A histidine sits among the hydrophobic side chains of this site, offering a binder both a ring to lean on and partners for hydrogen bonds. It belongs to our target, a PadR-like family transcriptional regulator from Haladaptatus litoreus. The starting design is a 70-residue minibinder that lays two helices across the site. All the structures and binding outcomes here come from computation, and none has been measured.

Target sequence: MLNTNNLVIELITDSVTNLIATNSITIDSIMTETFSFPDIVDISMSSTTGDSTVESERETLHAITQETRFTLLQNILGHPQQLPSFKELALVNPSKSESTIYTHLKVLRDHGVVKAVELPEGERRRDFPHTFYGLSDAGRAFLDRHNVLRAEETFQTIYSQIDKPDELLKYENAPRPE

Starting binder: SDPYLDRLKAALQMLQDFVKFLQRAFENTSEGNERMRLHLELQIRVTKILAKWLKRFIKRYKAEQAAANQ

Predicted complex (target, then binder):
């Protein structure tokens, strides 16, 4: 954090306020027992096996709510193209070994939250990454259902304000799949 | 006398209070309403992670302010 701390502090504190306000409206309705939670509770409950769906969502919940894995999700959502390479993820997490980041990223991939996207062989450039990581459609739908994505614009703003080493800027300019 | 530190501390307190609110909502949600309990559990875990991050950010901010004042 450098001389732009005041702007970053305002963005952080506004994001906290907005997150709480948005989720409090839904929760207040639940506490008064007048609100059904339609996206989770019931739209298909009369015709589907809720236990297998709930179990699958519980597994996804545990996969994304470990601190390092949630940080990796925030890094992906905050990336300018929402499609960082592994090197970019490692560079924004310097307190973690690359092995640790790879292992956590693999858990997110194995649970279908994160996808790996490859540049076709003819589009690859020497000294630039060929594999990029993004939020899968299923991962986005899960985060949407639970209102986790509401801070997405704030994550993108915070990512743009991070002190970026020259090495990170090089990889941000790497060609990517569209 | 540091209004930015005051704002950060207030935001952390809001997150901590929100965790308590979510925990009460979870306790008041029927065990048969598994999807709502799952949603609340997720919100509690995410809010705790954000509070942890904000605590670390506050520590860094204080250290940077102390270094700048020397």
């Amino acid at each position: 954090m450098l001389n732009t701390n005041n702007l970053v502090i305002e963005l952080i504190t506004d994001s906290v306020t907005n997150l709480i306000a948005t989720n409090s409206i839904t929760i207040d309705s639940i506490m008064t027992e007048t609100f059904s939670f339609p996206d989770i509770v019931d739209i298909s409950m009369s015709s589907t096996t809720g236990d297998s769906t709930v179990e699958s969502e519980r597994e996804t919940l545990h996969a994304i709510t470990q601190e390092t894995r949630f940080t990796l999700l925030q890094n992906i959502l905050g990336h300018p193209q929402q499609l960082p390479s592994f090197k970019e993820l490692a560079l924004v997490n310097p307190s973690k070994s690359e092995s640790t980041i790879y292992t956590h990223l693999k858990v997110l991939r194995d649970h279908g939250v994160v996808k790996a996207v490859e540049l076709p062989e003819g589009e690859r450039r020497r000294d630039f990454p060929h594999t990029f990581y993004g939020l899968s459609d299923a991962g986005r739908a899960f985060l949407d259902r639970h209102n986790v994505l509401r801070a997405e614009e704030t994550f993108q703003t915070i990512y743009s304000q991070i002190d970026k080493p020259d090495e990170l800027l090089k990889y941000e300019n790497a060609p990517r799949p569209e | 006398s540091d209004p930015y530190l005051d704002r950060l501390k207030a935001a952390l307190q809001m997150l901590q209070d929100f965790v308590k609110f979510l925990q009460r909502a979870f306790e008041n949600t029927s065990e048969g309403n598994e999807r709502m309990r799952l949603h609340l559990e997720l919100q509690i875990r995410v809010t705790k992670i954000l509070a942890k991050w904000l605590k670390r950010f506050i520590k860094r901010y204080k250290a940077e302010q102390a270094a700048a004042n020397q």

Each mutant makes one change to the template, meaning the best binder so far, and is compared with it.

Consider p.Arg35Tyr, near the start of the binder's second helix: predicted affinity is lowered. The arginine lies against target Met45 and Val54, whereas the tyrosine meets Ile40 and His146. A rigid ring may be a poor substitute for a long, flexible side chain here, even when it finds new neighbours. Arg35 stays.

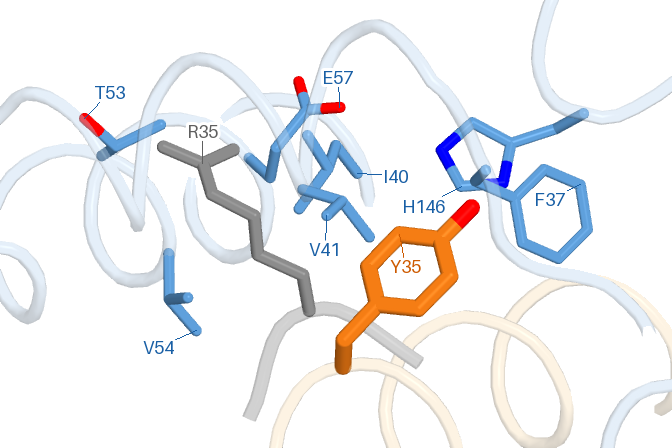
The p.Arg35Tyr change, with the old side chain in gray, the new one in orange, and target residues including Ile40, Val54 and His146 in blue. Each close-up shows one of several predicted models, with close polar atoms joined by dashes; the text counts only contacts that most of the models share.

For p.Arg45His, the modelled consequence for complex formation is a large loss. From the middle of the second helix, arginine rests on target Leu61 and Thr65 and hydrogen-bonds to His62 and Thr65. Histidine keeps only the packing against Thr65, and binder Glu41 also loses touch with target Leu61. The shorter side chain probably cannot reach those polar partners.

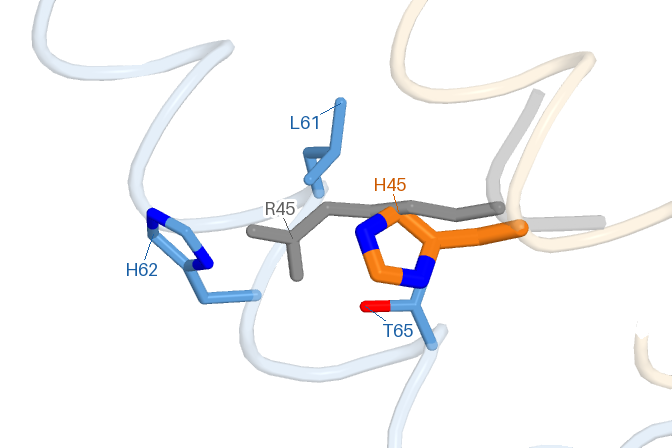
A close-up of p.Arg45His with target Leu61, His62 and Thr65.

With p.Tyr4Leu, the binder's predicted hold is neither tighter nor looser. Both side chains, early in the first helix, sit against target Asn6 and Ile9, which suggests that this contact does not require an aromatic ring. The template keeps its tyrosine.

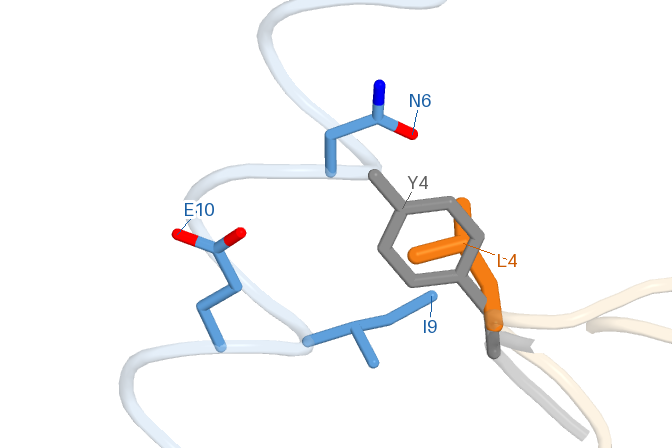
Target Asn6, Ile9 and Glu10 around p.Tyr4Leu.

The prediction is that p.His39Tyr weakens binding. This second-helix histidine both touches and hydrogen-bonds to target His146. Tyrosine still touches it but bonds to target Asn23 instead, while reaching Thr26, Ile27 and Phe37. Meanwhile, binder Leu42 parts from target Ile64 and Phe142, and binder Arg35 from target Val54. The larger ring seems to make its contacts at its neighbours' expense.

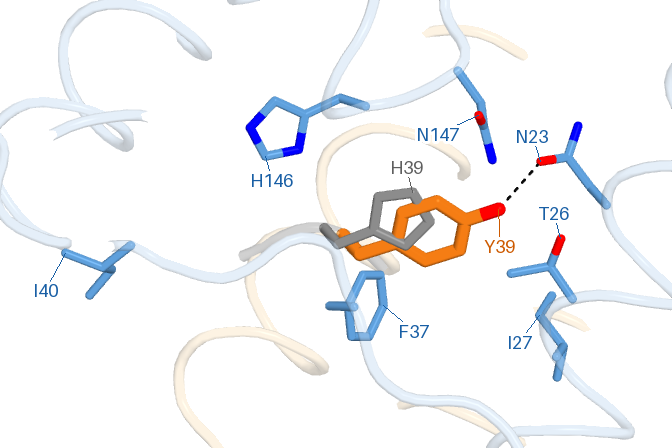
The p.His39Tyr change among target Asn23, Thr26, Ile27, Phe37 and His146.

In the p.Leu42His mutant, computed recognition of the target is far poorer than in the template. The leucine projects from the second helix into a largely hydrophobic patch formed by target Leu61, Ile64, Phe142 and His146. Burying a polar ring there would plausibly be costly, but the mutant cannot be placed reliably on the target, so its contacts are unknown.

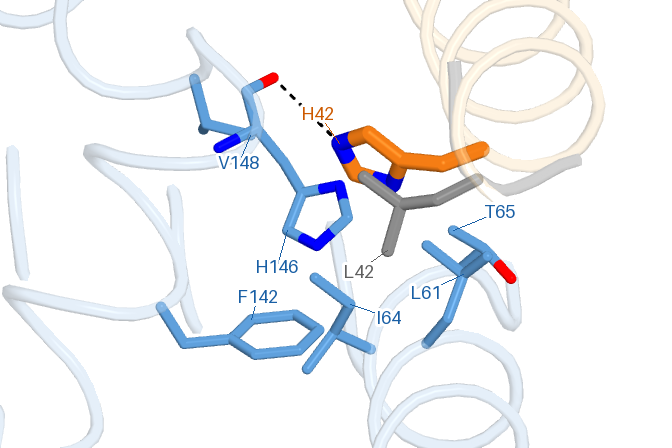
A view of p.Leu42His with target Leu61, Ile64, Phe142 and His146.

The binding prediction for p.Glu64Lys is no change. At the far end of the second helix, glutamate lies against target Met1, while lysine only grazes Asn5. That the charge can be reversed with so little effect suggests a peripheral position, and Glu64 stays.

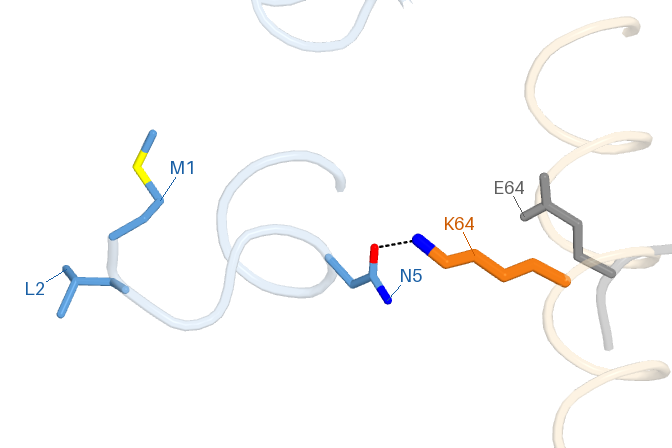
Target Met1, Leu2 and Asn5 beside p.Glu64Lys.

Take p.Arg7Tyr, in the first helix: relative to the template, modelled affinity falls. Arginine runs along target Glu10, hydrogen-bonds to Thr13 and forms a salt bridge with Asp14. The uncharged tyrosine merely brushes Asp14, and the binder shifts. Its Ala11 leaves target Thr13 and Val16 and its Met14 leaves Thr17, while its Trp53 picks up target Glu67, Phe70 and Thr71. The arginine appears to help hold this helix in register.

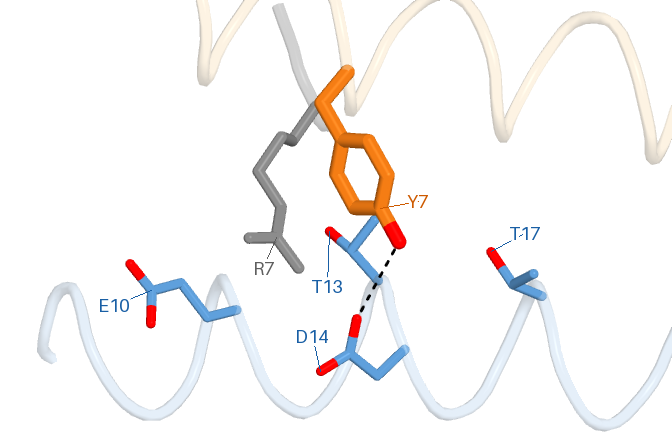
The p.Arg7Tyr change beside target Glu10, Thr13, Asp14 and Thr17.

For complex formation, p.Val46Tyr brings a predicted loss. Valine, in the second helix, meets target Phe70. Tyrosine keeps that contact and adds Leu19, Val148 and Leu149, so the contacts alone do not explain the result. The ring may simply be too bulky to sit comfortably in the middle of the interface.

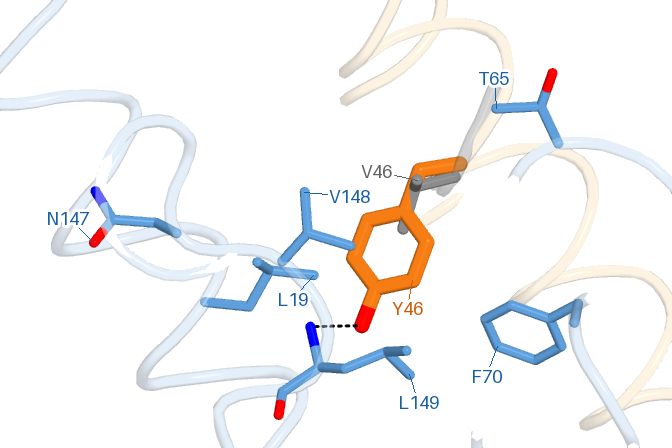
A close-up of p.Val46Tyr with target Leu19, Phe70, Val148 and Leu149.

After p.Leu40Met, the computed grip on the target is about the same. The second-helix leucine rests on target Ile27, and methionine makes only glancing contact with Ile27 and Met31. Either hydrophobic side chain seems acceptable, and the template retains leucine.

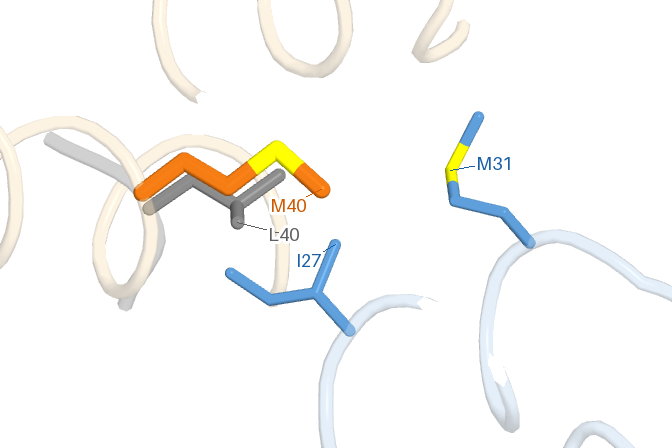
Target Ile27 and Met31 next to p.Leu40Met.

The p.Arg7Ile change is expected to weaken binding. Isoleucine touches target Thr13 but can supply neither arginine's hydrogen bond to it nor the salt bridge to Asp14, and binder Ala11 loses its own contact with that threonine. Together with the tyrosine result, this suggests that the target's acidic stretch prefers a long, positively charged partner.

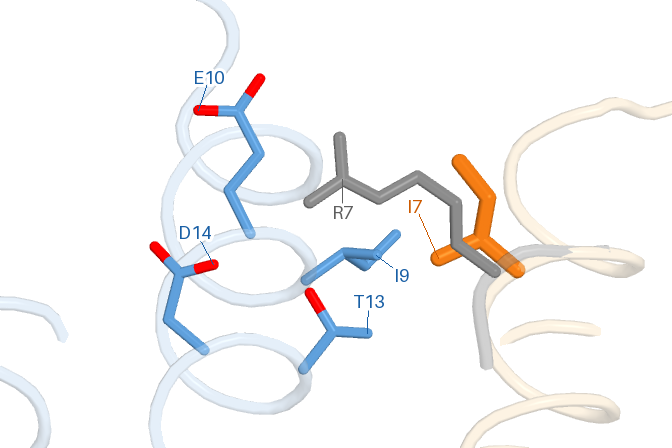
A view of p.Arg7Ile with target Ile9, Glu10, Thr13 and Asp14.

In the p.Gln43Trp mutant, predicted recognition roughly equals the template's. Both residues hydrogen-bond from the second helix to the backbone of target His146, and tryptophan also spreads over Leu19, Asn23, Asn147 and Val148. The shared bond may matter more than the extra surface, and the change is not carried forward.

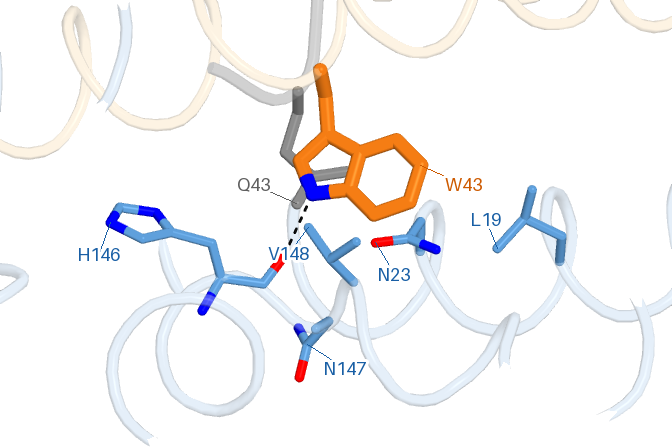
The p.Gln43Trp change among target Leu19, Asn23, His146, Asn147 and Val148.

The computed call on p.His39Gln is a loss of binding. Glutamine preserves the hydrogen bond to target His146, adds another to its backbone and touches Ile30, but it no longer packs against the target histidine. As with tyrosine at this position, binder Leu42 comes away from target Ile64 and Phe142. The Ile64 contact also disappears in some neutral mutants, so Phe142 is the better clue: His39 may have the shape that lets Leu42 settle fully.

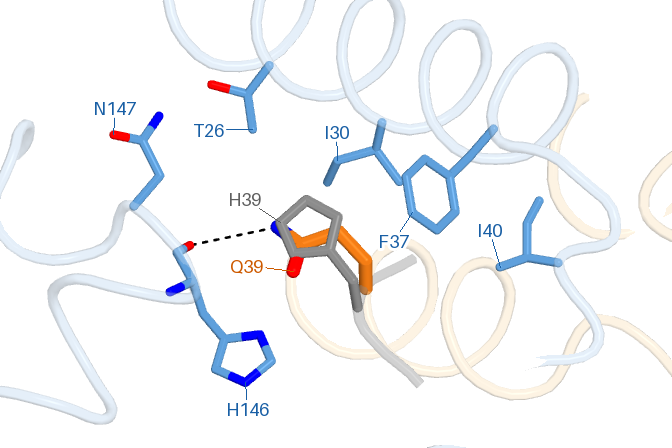
Target Ile30, Phe37, His146 and Asn147 around p.His39Gln.

Consider p.Glu64Ser: predicted affinity is neither raised nor lowered. The small serine gives up glutamate's contact with target Met1 and only skims Thr4. Neither length nor charge seems to count for much at this end of the helix.

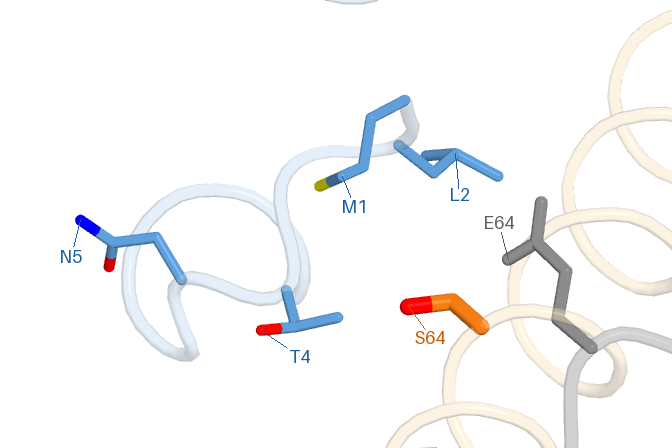
A close-up of p.Glu64Ser with target Met1, Leu2, Thr4 and Asn5.

For p.Glu64Met, the modelled effect on complex formation is negligible. Methionine also lets go of target Met1 and makes only faint contact with Asn5. Positive, small polar and hydrophobic replacements all behave alike here, and the template is still the starting design.

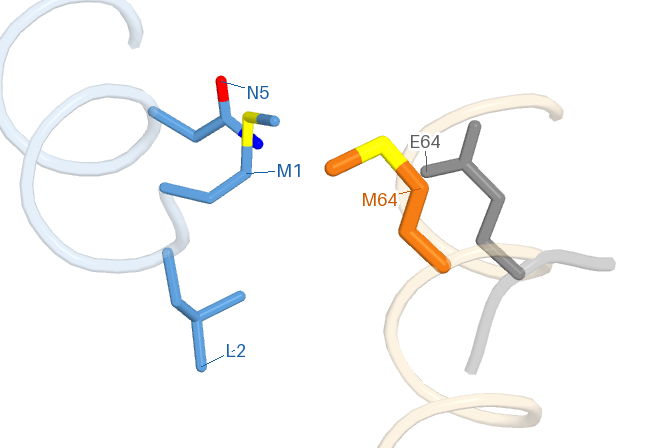
The p.Glu64Met change near target Met1, Leu2 and Asn5.

With p.Lys52Tyr, the predicted hold on the target is looser. Lysine, in the second helix, forms a salt bridge with target Glu67, while tyrosine can only lie against it. Binder Arg7 also switches its salt bridge from target Asp14 to Glu10. The lost charge pairing at Glu67 is the simplest explanation, though that switch may contribute.

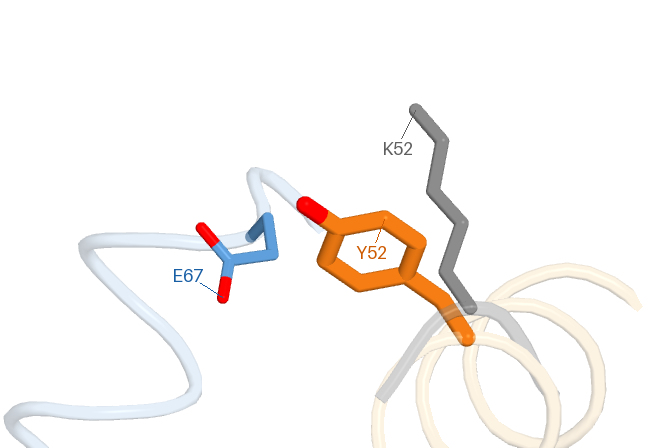
Target Glu67 alongside p.Lys52Tyr.

The expectation for p.Ile49Leu is stronger binding. Isoleucine sits on target Thr65 and Phe70, and leucine keeps both while reaching Glu67. Along the same second helix, binder Val46 gains contact with target Val148 and binder Lys52 settles against Glu67; farther off, binder Tyr4 hydrogen-bonds to target Asn6. Moving the side chain's branch one carbon outward probably improves the fit without adding bulk. This mutant becomes the template.

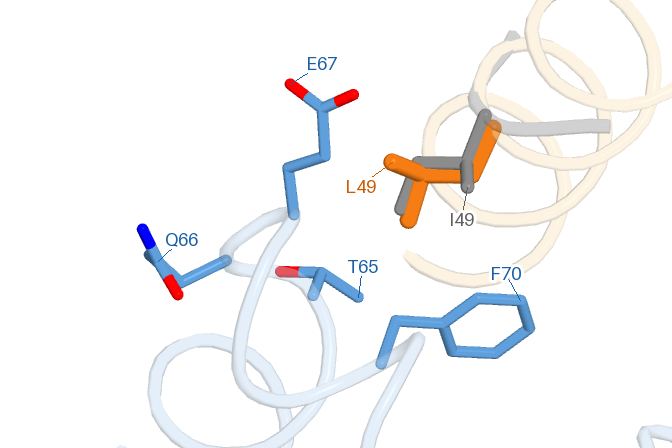
A view of p.Ile49Leu with target Thr65, Gln66, Glu67 and Phe70.

In the p.Trp53Gln mutant, modelled recognition improves over the Leu49 template. Tryptophan, one helical turn beyond Leu49, leans on target Ile12 and Ile158. Glutamine trades those contacts for a hydrogen bond to target Gln74, and binder Phe57 gains contact with target Val8. The benefit could come from the new bond, from the room freed by removing a large ring, or from both. The template now carries p.Ile49Leu/p.Trp53Gln.

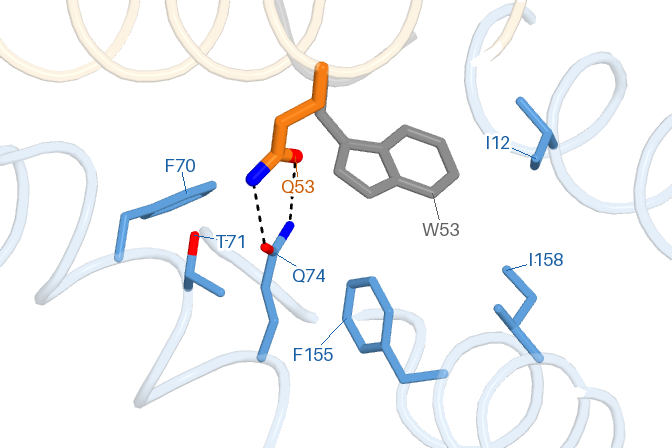
The p.Trp53Gln change among target Ile12, Phe70, Gln74 and Ile158.

On this template, the binding prediction for p.Arg7Tyr is a large loss. Arginine's contacts with target Glu10, Thr13 and Asp14 vanish, and tyrosine finds no consistent partner. The binder shifts again, pulling its Ala11 and Met14 away from target Thr13, Val16 and Thr17. The two changes in the second helix apparently cannot make up for this anchor in the first, so Arg7 stays.

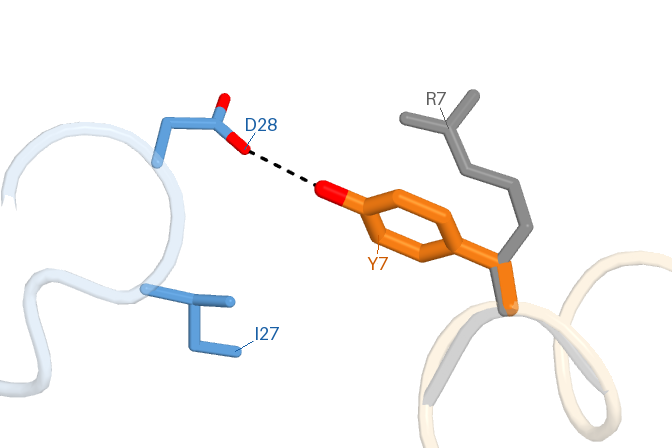
A close-up of p.Arg7Tyr, with the old binder laid onto the new pose and target Ile27 and Asp28 drawn.

The best design overall is p.Ile49Leu/p.Trp53Gln, which has a confidently modelled interface and is predicted to bind far better than the starting binder.

Final binder: SDPYLDRLKAALQMLQDFVKFLQRAFENTSEGNERMRLHLELQIRVTKLLAKQLKRFIKRYKAEQAAANQ

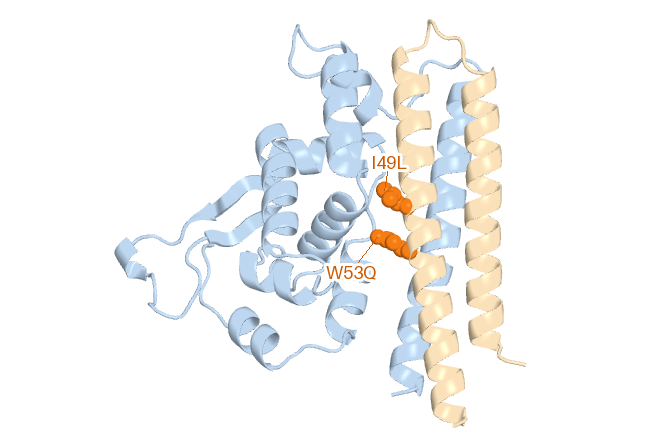
The whole final complex, with the target in pale blue, the binder in pale orange and the side chains of p.Ile49Leu/p.Trp53Gln as orange spheres.

So what does this target want? The predictions favor a hydrophobic centre built from modest side chains on the binder's second helix: Leu42 against target Leu61, Phe142 and His146, with Val46 and Leu49 against target Phe70. In the modelled complex, the first helix adds a strip of Leu8, Ala11, Met14, Leu15, Phe18 and Phe21 along the target from Ile9 to Ile27, although no mutant tests those positions.

Around that centre, the predictions favor well-matched polar side chains. Binder Arg7 pairs with target Thr13 and Asp14, binder Arg45 with target His62 and Thr65, and binder Lys52 with target Glu67. Histidine suits binder position 39, opposite target His146, and glutamine suits position 53, opposite target Gln74. Binder positions 4, 40, 43 and 64 accept the replacements tried without a predicted gain.

The changes to avoid, by the same predictions, are swapping the long positive side chains at binder positions 7, 35, 45 and 52 for rings or shorter neutral residues, putting a polar ring at 42, and adding aromatic bulk at 39 or 46. On this surface, a side chain's shape and chemistry appear to matter more than how much of the target it touches.